# Reshaping an antibody Fv against a PqqD family protein

The target is a PqqD family protein, or possibly one domain of it, from the Terrabacteria group. The site spans a set of strands, their adjoining loops and the neighbouring helices.

Target sequence: MMKIKSGFIVRKIADQHMTVPVGERSQELHGMIGLNETGAFLWKLLEEDQTEESLVSALTLDYEVTQDQAKTSVQTFLSRLKDEGVLEDE

Starting Fv: VH: EVQLVESGGGLVQPGGSLRLSCAASGFTISNHAMHWVRQAPGKGLEWVAYINLERGSTDYADSVKGRFTISADTSKNTAYLQMNSLRAEDTAVYYCARISGSGGIYVVLGFSYWGQGTLVTVSS VL: DIQMTQSPSSLSASVGDRVTITCRASQDILLLLAWYQQKPGKAPKLLIYSASRLQSGVPSRFSGSGSGTDFTLTISSLQPEDFATYYCQQSYSNRWTFGQGTKVEIK

Predicted starting complex, target first:
């Protein structure tokens, strides 16, 4: 359903996770996003096809968060990724 | 809602010690990096140290390494800067600061939250 | 450490002027540069992060541009409240560094 476009890696910059465009994308520096631990976890999952529901389930399984908290976090995350243009078209 | 309040500044002799506190409210420091930034009178900003409680990491500017220690007490939601072997050039207003976050997912690599600062004067 | 050099060190301008401040990094820092405003006796205020992204609550007359080693803060129409000192700051390395500051004064 949703997936990160190819051409990004996550690396540690200033002791934080940072998405970094590589290869052909490195010319644009577009889509550089700072992520905390939870954000990096969700990004890693989106390297393969995911749904909002599968991301919410993954968060509630691996973290001590309520369903509502996970849903809010996932929706905020996906909204930002869409705004940055880093998601493949659906 | 986020507030940072520094305390513990004052007058101290060269070679002395002082401990600064940064009391945080509106967030839990265990999920963030806390920074100290100082400013000598009439001078620019100088980053001093950080502690990242989420990752368990610290780092220091060369000018203070070996003399200053950053720490935190999560039960008090407070970060500390222990300053030993103080020198005249350590005279400054000391700010604690935090980088911005969004929805518990994103980080912004810029200091969007600052305390009002506490003055440390190192003088004979 | 990554050195950040601002130009000019100070400038005089009138209300309504377009003001441009530059910041040069001693090495490539990608987009990882922030701009701050500081008024006397006050803590700095974040204006711009990631080179060009406007912090919430900052007026749109402030803008940032650049990447790599050369960065610019622009104030499109200077207002009375904009007379302050401005700092750039890199966040590419664990040892964050600030530029020396640029004082914007009333002409």
């Amino acid at each position: 359903m949703m997936k990160i476009k190819s051409g990004f890696i996550v690396r540690k910059i200033a002791d934080q996770h940072m998405t970094v465009p590589v290869g052909e994308r490195s010319q644009e520096l577009h889509g550089m996003i700072g992520l905390n631990e939870t954000g990096a976890f969700l990004w890693k999952l989106l390297e393969e096809d995911q749904t909002e529901e599968s991301l919410v389930s993954a968060l509630t399984l691996d973290y001590e968060v309520t369903q509502d908290q996970a849903k809010t976090s996932v929706q905020t995350f996906l909204s930002r990724l869409k705004d940055e243009g880093v998601l493949e078209d659906e | 809602e986020v507030q940072l309040v520094e305390s513990g500044g004052g007058l101290v002799q060269p070679g002395g010690s002082l401990r600064l506190s940064c009391a945080a409210s509106g967030f839990t420091i265990s999920n963030h990096a806390m920074h100290w930034v100082r400013q000598a009178p009439g001078k620019g900003l100088e980053w001093v140290a950080y502690i990242n409680l989420e990752r368990g990491s610290t780092d220091y500017a060369d000018s203070v390494k070996g003399r200053f220690t950053i720490s935190a007490d999560t039960s008090k939601n407070t970060a500390y800067l222990q300053m030993n072997s103080l020198r005249a050039e350590d005279t400054a207003v000391y700010y604690c600061a935090r980088i911005s976050g969004s929805g518990g997912i994103y980080v912004v690599l810029g200091f969007s939250y600052w305390g009002q600062g506490t003055l440390v004067t190192v003088s004979s | 450490d990554i050195q950040m050099t601002q130009s000019p060190s100070s400038l005089s301008a009138s209300v309504g002027d377009r003001v441009t401040i530059t910041c040069r990094a001693s090495q490539d820092i990608l987009l990882l540069l922030a701009w701050y405003q500081q008024k006397p006796g006050k803590a700095p205020k974040l204006l711009i992060y990631s080179a060009s992204r406007l912090q919430s609550g900052v007026p749109s007359r402030f803008s940032g541009s650049g990447s790599g080693t050369d960065f610019t803060l622009t104030i499109s129409s200077l207002q009375p409240e904009d007379f302050a000192t401005y700092y750039c700051q890199q966040s590419y390395s664990n040892r964050w560094t600030f530029g020396q500051g640029t004082k914007v004064e009333i002409k």

Every structure and verdict on binding here is predicted, and none is measured. Numbering is sequential along each chain; antibody residues carry VH or VL, and the rest are the target's.

At the start, CDR-H3 makes backbone hydrogen bonds to Gly34 and Asn36 and reaches toward Phe77. CDR-H2 gathers around Asp15, while VL covers Ile13, Ala14 and Met32. Each variant is compared with the incumbent, the best design so far.

## VH asparagine 52 to leucine, VH tyrosine 106 to threonine

VH Asn52 hydrogen-bonds to Asp15. VH Tyr106 lies against Ile33, Leu35, Phe77 and Arg80 and bonds to the Phe77 backbone. The variant ranks worse. VH Leu52 touches Asp15 without bonding, and VH Thr106 reaches only Ile33 and, through a hydrogen bond, Arg80. Either loss could be responsible.

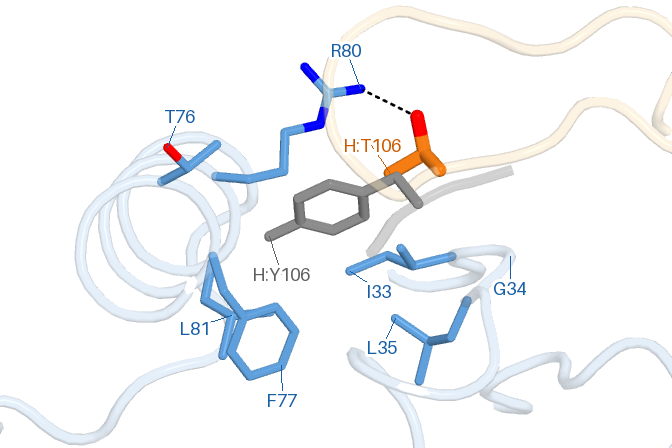
VH tyrosine 106 to threonine, old side chain gray and new orange, with target residues including Ile33, Phe77 and Arg80 in blue. These views use one predicted model apiece and draw its polar contacts as dashes; the text goes by what most predictions agree on, which may be fewer bonds.

## VH isoleucine 99 to arginine, VL serine 93 to aspartate

VH Ile99 rests on Gln16, and VL Ser93 grazes Ala14. This pair ranks worse, with no reliable pose. New charges at the interface may be costly to desolvate.

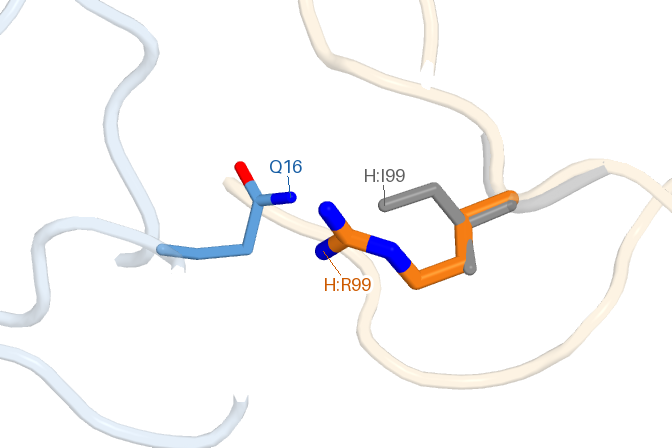
VH isoleucine 99 to arginine beside Gln16, overlaid on the earlier pose.

## VH arginine 55 to glycine

VH Arg55 bonds to the Asp15 backbone and forms a salt bridge with Glu37, but sits near the like-charged Lys12. The ranking is about the same, so the incumbent stays. Glycine makes no lasting contact, which suggests that arginine's attractions and repulsion roughly cancel.

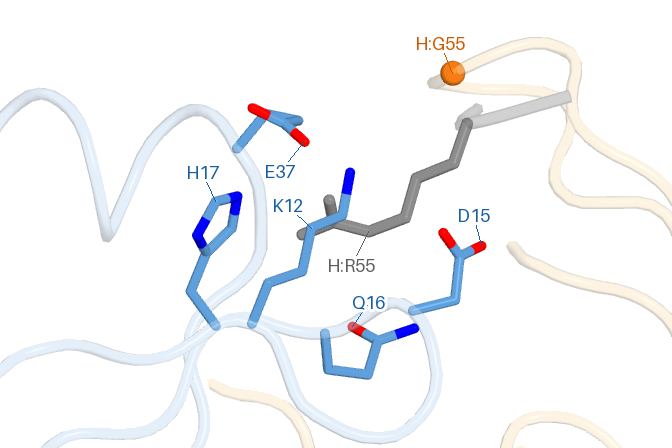
VH arginine 55 to glycine near Lys12, Asp15 and Glu37.

## VH leucine 109 to alanine, VL serine 91 to aspartate

VH Leu109 contacts Gln16 and Met18, while VL Ser91 brushes Ile13 and Ala14. Together the swaps rank worse, and the docking is uncertain. Lost packing and a carboxylate beside nonpolar residues are both plausible causes.

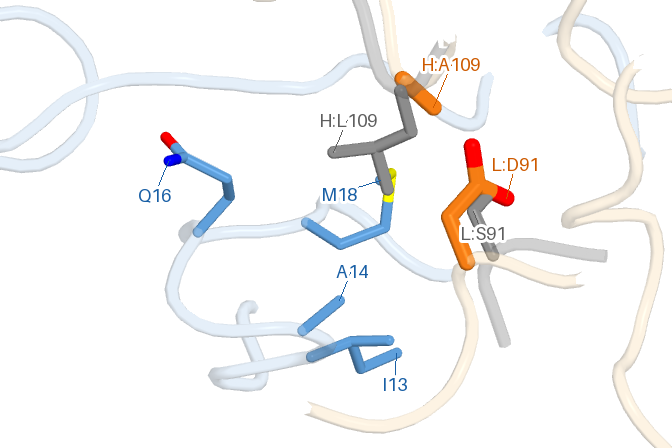
VH leucine 109 to alanine and VL serine 91 to aspartate, with Ile13, Ala14, Gln16 and Met18.

## VH arginine 55 to tyrosine

The arginine among Lys12, Asp15 and Glu37 now becomes aromatic. This variant ranks far worse and cannot be placed with confidence. Since glycine is tolerated, the trouble probably lies in fitting a rigid ring here.

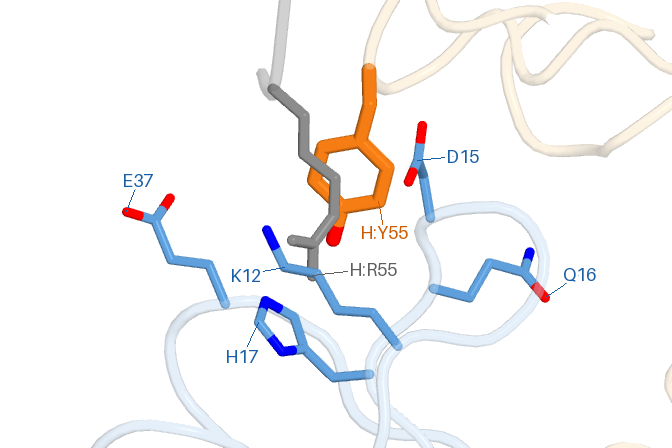
VH arginine 55 to tyrosine near Lys12, Asp15 and Glu37.

## VH glycine 104 to leucine, VH valine 107 to proline

The VH Gly104 backbone bonds to Asn36. VH Val107 pairs with the Gly34 backbone and touches Gln16, Leu35 and Asn36. The result ranks far worse, without a dependable pose. Proline lacks an amide hydrogen and leucine has less backbone freedom than glycine, so either might disrupt the pairing.

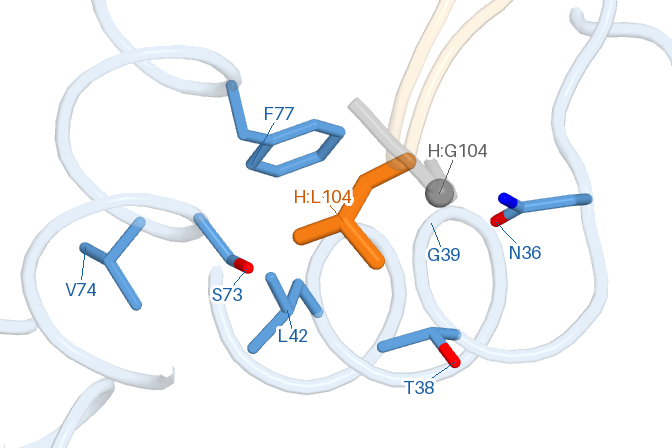
VH glycine 104 to leucine, with Asn36, Thr38, Ser73 and Phe77.

## VH serine 102 to arginine, VL leucine 32 to lysine

VH Ser102 has no consistent partner, whereas VL Leu32 sits on Ile13 and Met32. The variant ranks far worse, and its placement is unresolved. Lysine on a hydrophobic patch is a natural suspect, though the arginine may contribute.

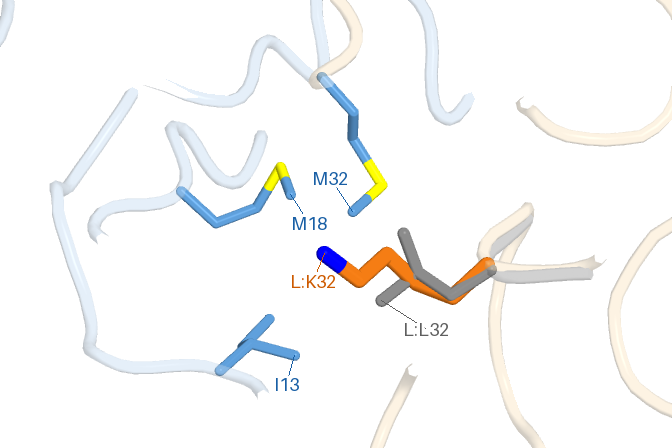
VL leucine 32 to lysine among Ile13, Met18 and Met32, overlaid on the earlier pose.

## VH serine 102 to tyrosine, VH isoleucine 105 to tyrosine

VH Ser102 is essentially free. VH Ile105 pairs with the Asn36 backbone and contacts Thr38, Gly39, Ser73 and Phe77. This variant ranks better, and both swaps carry forward. VH Tyr105 keeps those contacts, reaches Leu42 and hydrogen-bonds to Ser73, while VH Tyr102 finds no stable partner. That points toward VH 105, but the effects are not separated.

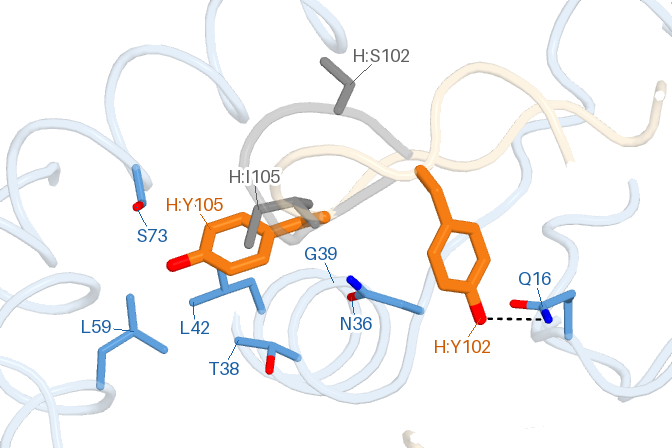
VH isoleucine 105 to tyrosine and VH serine 102 to tyrosine, with Asn36, Leu42 and Ser73.

## VH tyrosine 105 to valine

This swap replaces the ring that touches Thr38, Gly39, Leu42, Ser73 and Phe77. It ranks far better and becomes the incumbent. VH Val105 keeps the Asn36 backbone bond but packs against only Gly39 and Phe77. Nearby, VH Tyr102 now meets Thr76 and the VH Gly103 backbone bonds to Ser73, although VH Glu54 approaches the like-charged Glu37. A compact side chain probably lets the whole loop settle against the helix, outweighing its own lost contacts.

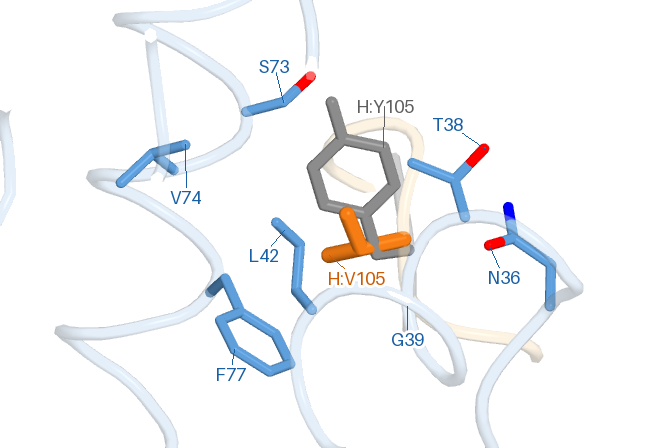
VH tyrosine 105 to valine, with Asn36, Gly39, Ser73 and Phe77.

## VH arginine 55 to asparagine, VH tyrosine 106 to tryptophan

In this incumbent, VH Arg55 lies against Lys12 and bonds to His17 and the Asp15 backbone. VH Tyr106 has added Thr76 to its original partners. The pair ranks far worse. VH Asn55 bonds to Asp15, and VH Trp106 reaches Leu81, with its hydrogen bond going to the backbone of Thr76 instead of Phe77. The larger ring may fit less well, but the contacts hardly explain so large a drop.

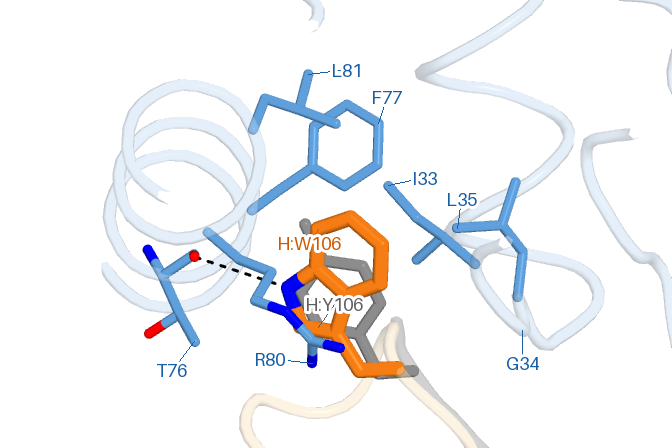
VH tyrosine 106 to tryptophan among Ile33, Thr76, Phe77 and Leu81.

## VH valine 107 to serine, VL asparagine 94 to arginine

VH Val107 covers Gln16 and Gly34 through Asn36, and VL Asn94 bonds to the Asp15 backbone. These swaps rank far worse. VH Ser107 keeps the backbone bond but touches only Gly34, and VL Arg94 leans on Ala14. VH Ile99 also loses Gln16, and VL Leu32 loses Met32. Backbone pairing seems insufficient without the surrounding contacts.

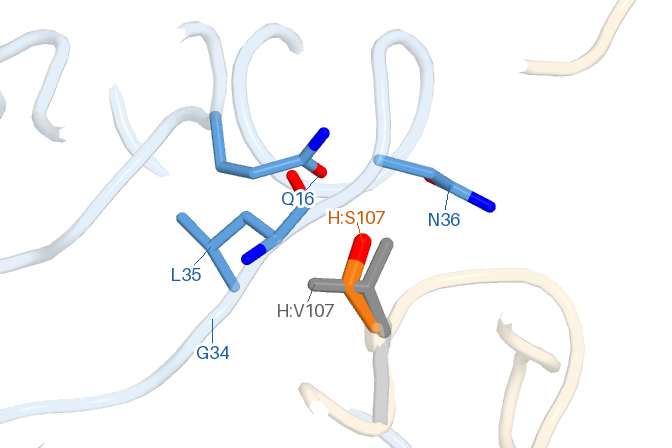
VH valine 107 to serine beside Gln16, Gly34, Leu35 and Asn36.

## VH glycine 104 to tyrosine, VH tyrosine 106 to arginine

VH Gly104 bonds to Asn36, and VH Tyr106 bridges Ile33 and Leu35 to the Phe77 helix. The variant ranks far worse, and no convincing complex emerges. Arginine would face hydrophobic residues and Arg80, while the new tyrosine could crowd the loop.

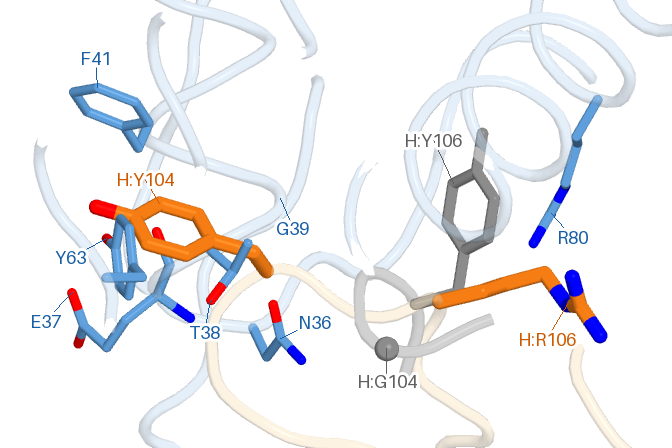
VH tyrosine 106 to arginine and VH glycine 104 to tyrosine, overlaid on the earlier pose, with Asn36, Thr38 and Arg80.

## VL leucine 32 to proline, VL tryptophan 96 to arginine

VL Leu32 contacts Met32, and VL Trp96 rests on Ala14. The combination ranks better, so both swaps enter the incumbent. VL Pro32 meets Met18, while VL Arg96 only skims Ala14. VL Tyr92 gains Ile13 and a hydrogen bond to Arg11, and VL Asn94 gains one to Asp15. In exchange, VH Leu109 leaves Met18 and VL Leu31 leaves Leu29. The benefit may come from a reseated CDR-L3, and from VH Glu54 no longer lying close to Glu37.

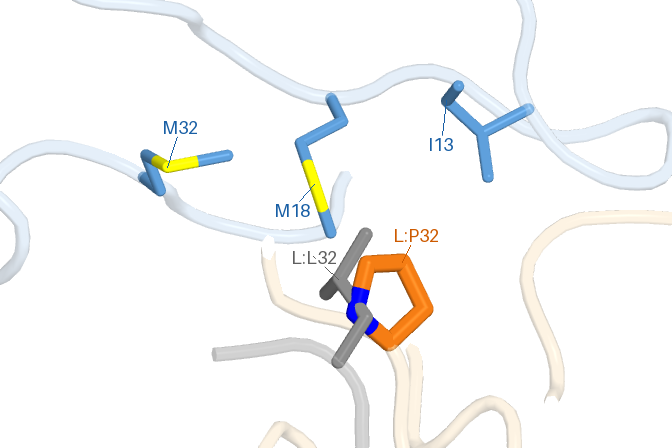
VL leucine 32 to proline among Ile13, Met18 and Met32.

## VL leucine 30 to phenylalanine, VL proline 32 to alanine

VL Leu30 touches Met32, and VL Pro32 touches Met18. With both replaced, the design ranks far worse. VL Phe30 lies on Arg11 and Val20 instead, and VL Ala32 scarcely reaches Ile13 and Met32. Weaker VL coverage of the methionines is a likely cost, even though VH Leu109 regains Met18.

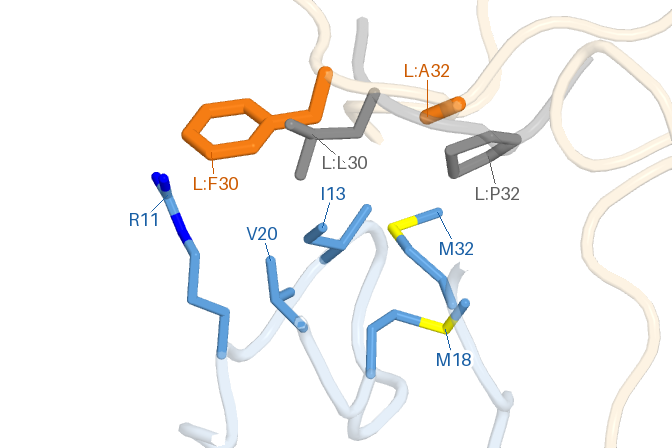
VL leucine 30 to phenylalanine and VL proline 32 to alanine, with Arg11, Met18, Val20 and Met32.

## VH valine 105 to alanine, VH tyrosine 106 to lysine

VH Val105 sits on Gly39 and Phe77, and VH Tyr106 spans Ile33, Leu35, Thr76, Phe77 and Arg80. This variant ranks far worse and has no trustworthy pose. The swaps probably strip packing from Phe77 while bringing a positive charge near Arg80.

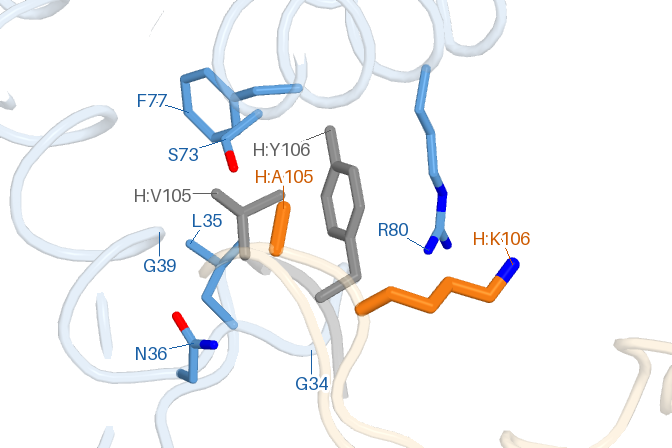
VH tyrosine 106 to lysine and VH valine 105 to alanine, overlaid on the earlier pose, with Gly39, Phe77 and Arg80.

## VL serine 91 to glycine, VL tyrosine 92 to glutamine

VL Ser91 lightly touches Ile13 and Ala14. VL Tyr92 bonds to Arg11, rests on Ile13 and pairs with the Ala14 backbone. The swaps rank far worse, leaving the pose in doubt. Losing the ring, loosening the loop with glycine, or both could account for it.

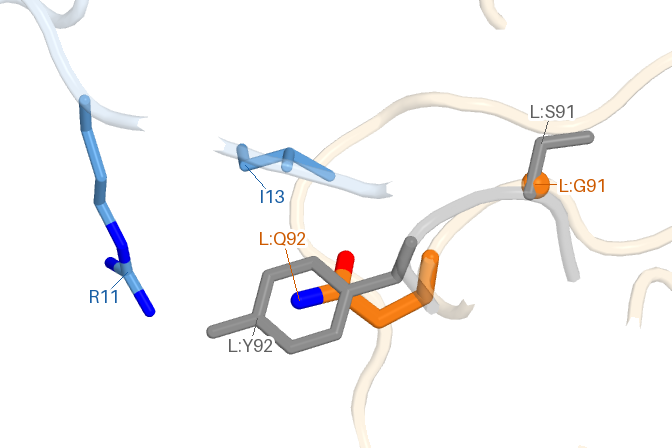
VL tyrosine 92 to glutamine and VL serine 91 to glycine, beside Arg11 and Ile13.

## The resulting design and what the target wants

The best design overall carries VH serine 102 to tyrosine, VH isoleucine 105 to valine, VL leucine 32 to proline and VL tryptophan 96 to arginine. It ranks far better than the start, and its interface is confidently predicted.

Final Fv: VH: EVQLVESGGGLVQPGGSLRLSCAASGFTISNHAMHWVRQAPGKGLEWVAYINLERGSTDYADSVKGRFTISADTSKNTAYLQMNSLRAEDTAVYYCARISGYGGVYVVLGFSYWGQGTLVTVSS VL: DIQMTQSPSSLSASVGDRVTITCRASQDILLPLAWYQQKPGKAPKLLIYSASRLQSGVPSRFSGSGSGTDFTLTISSLQPEDFATYYCQQSYSNRRTFGQGTKVEIK

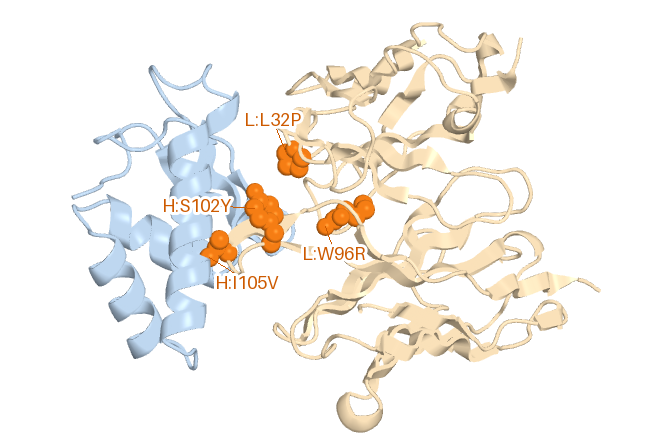
The final complex, target pale blue and binder pale orange, with side chains that differ from the start as orange spheres.

The predictions favor a CDR-H3 whose backbone bonds to Asn36 and Gly34 through VH Gly104, VH Val105 and VH Val107. The clearest side-chain preference is for compact valine over tyrosine at VH 105. Beside it, VH Tyr106 supplies both aromatic packing and a hydrogen bond, while VH Tyr102 rests on Thr76 and bonds to Arg80.

Elsewhere they favor aliphatic side chains at VH 99, 107 and 109 against Gln16, and hydrogen-bonding partners for Asp15 at VH 52 and VL 94. Nonpolar residues at VL 30 to 32 cover the methionines, and VL Tyr92 spans Arg11 and Ile13.

They disfavor tyrosine at VH 55. With less certainty, because those swaps come in pairs, they also disfavor bulk at VH 104, proline or serine at VH 107, replacing VH Tyr106 or VL Tyr92, and charges at VH 99, VL 32 or VL 91.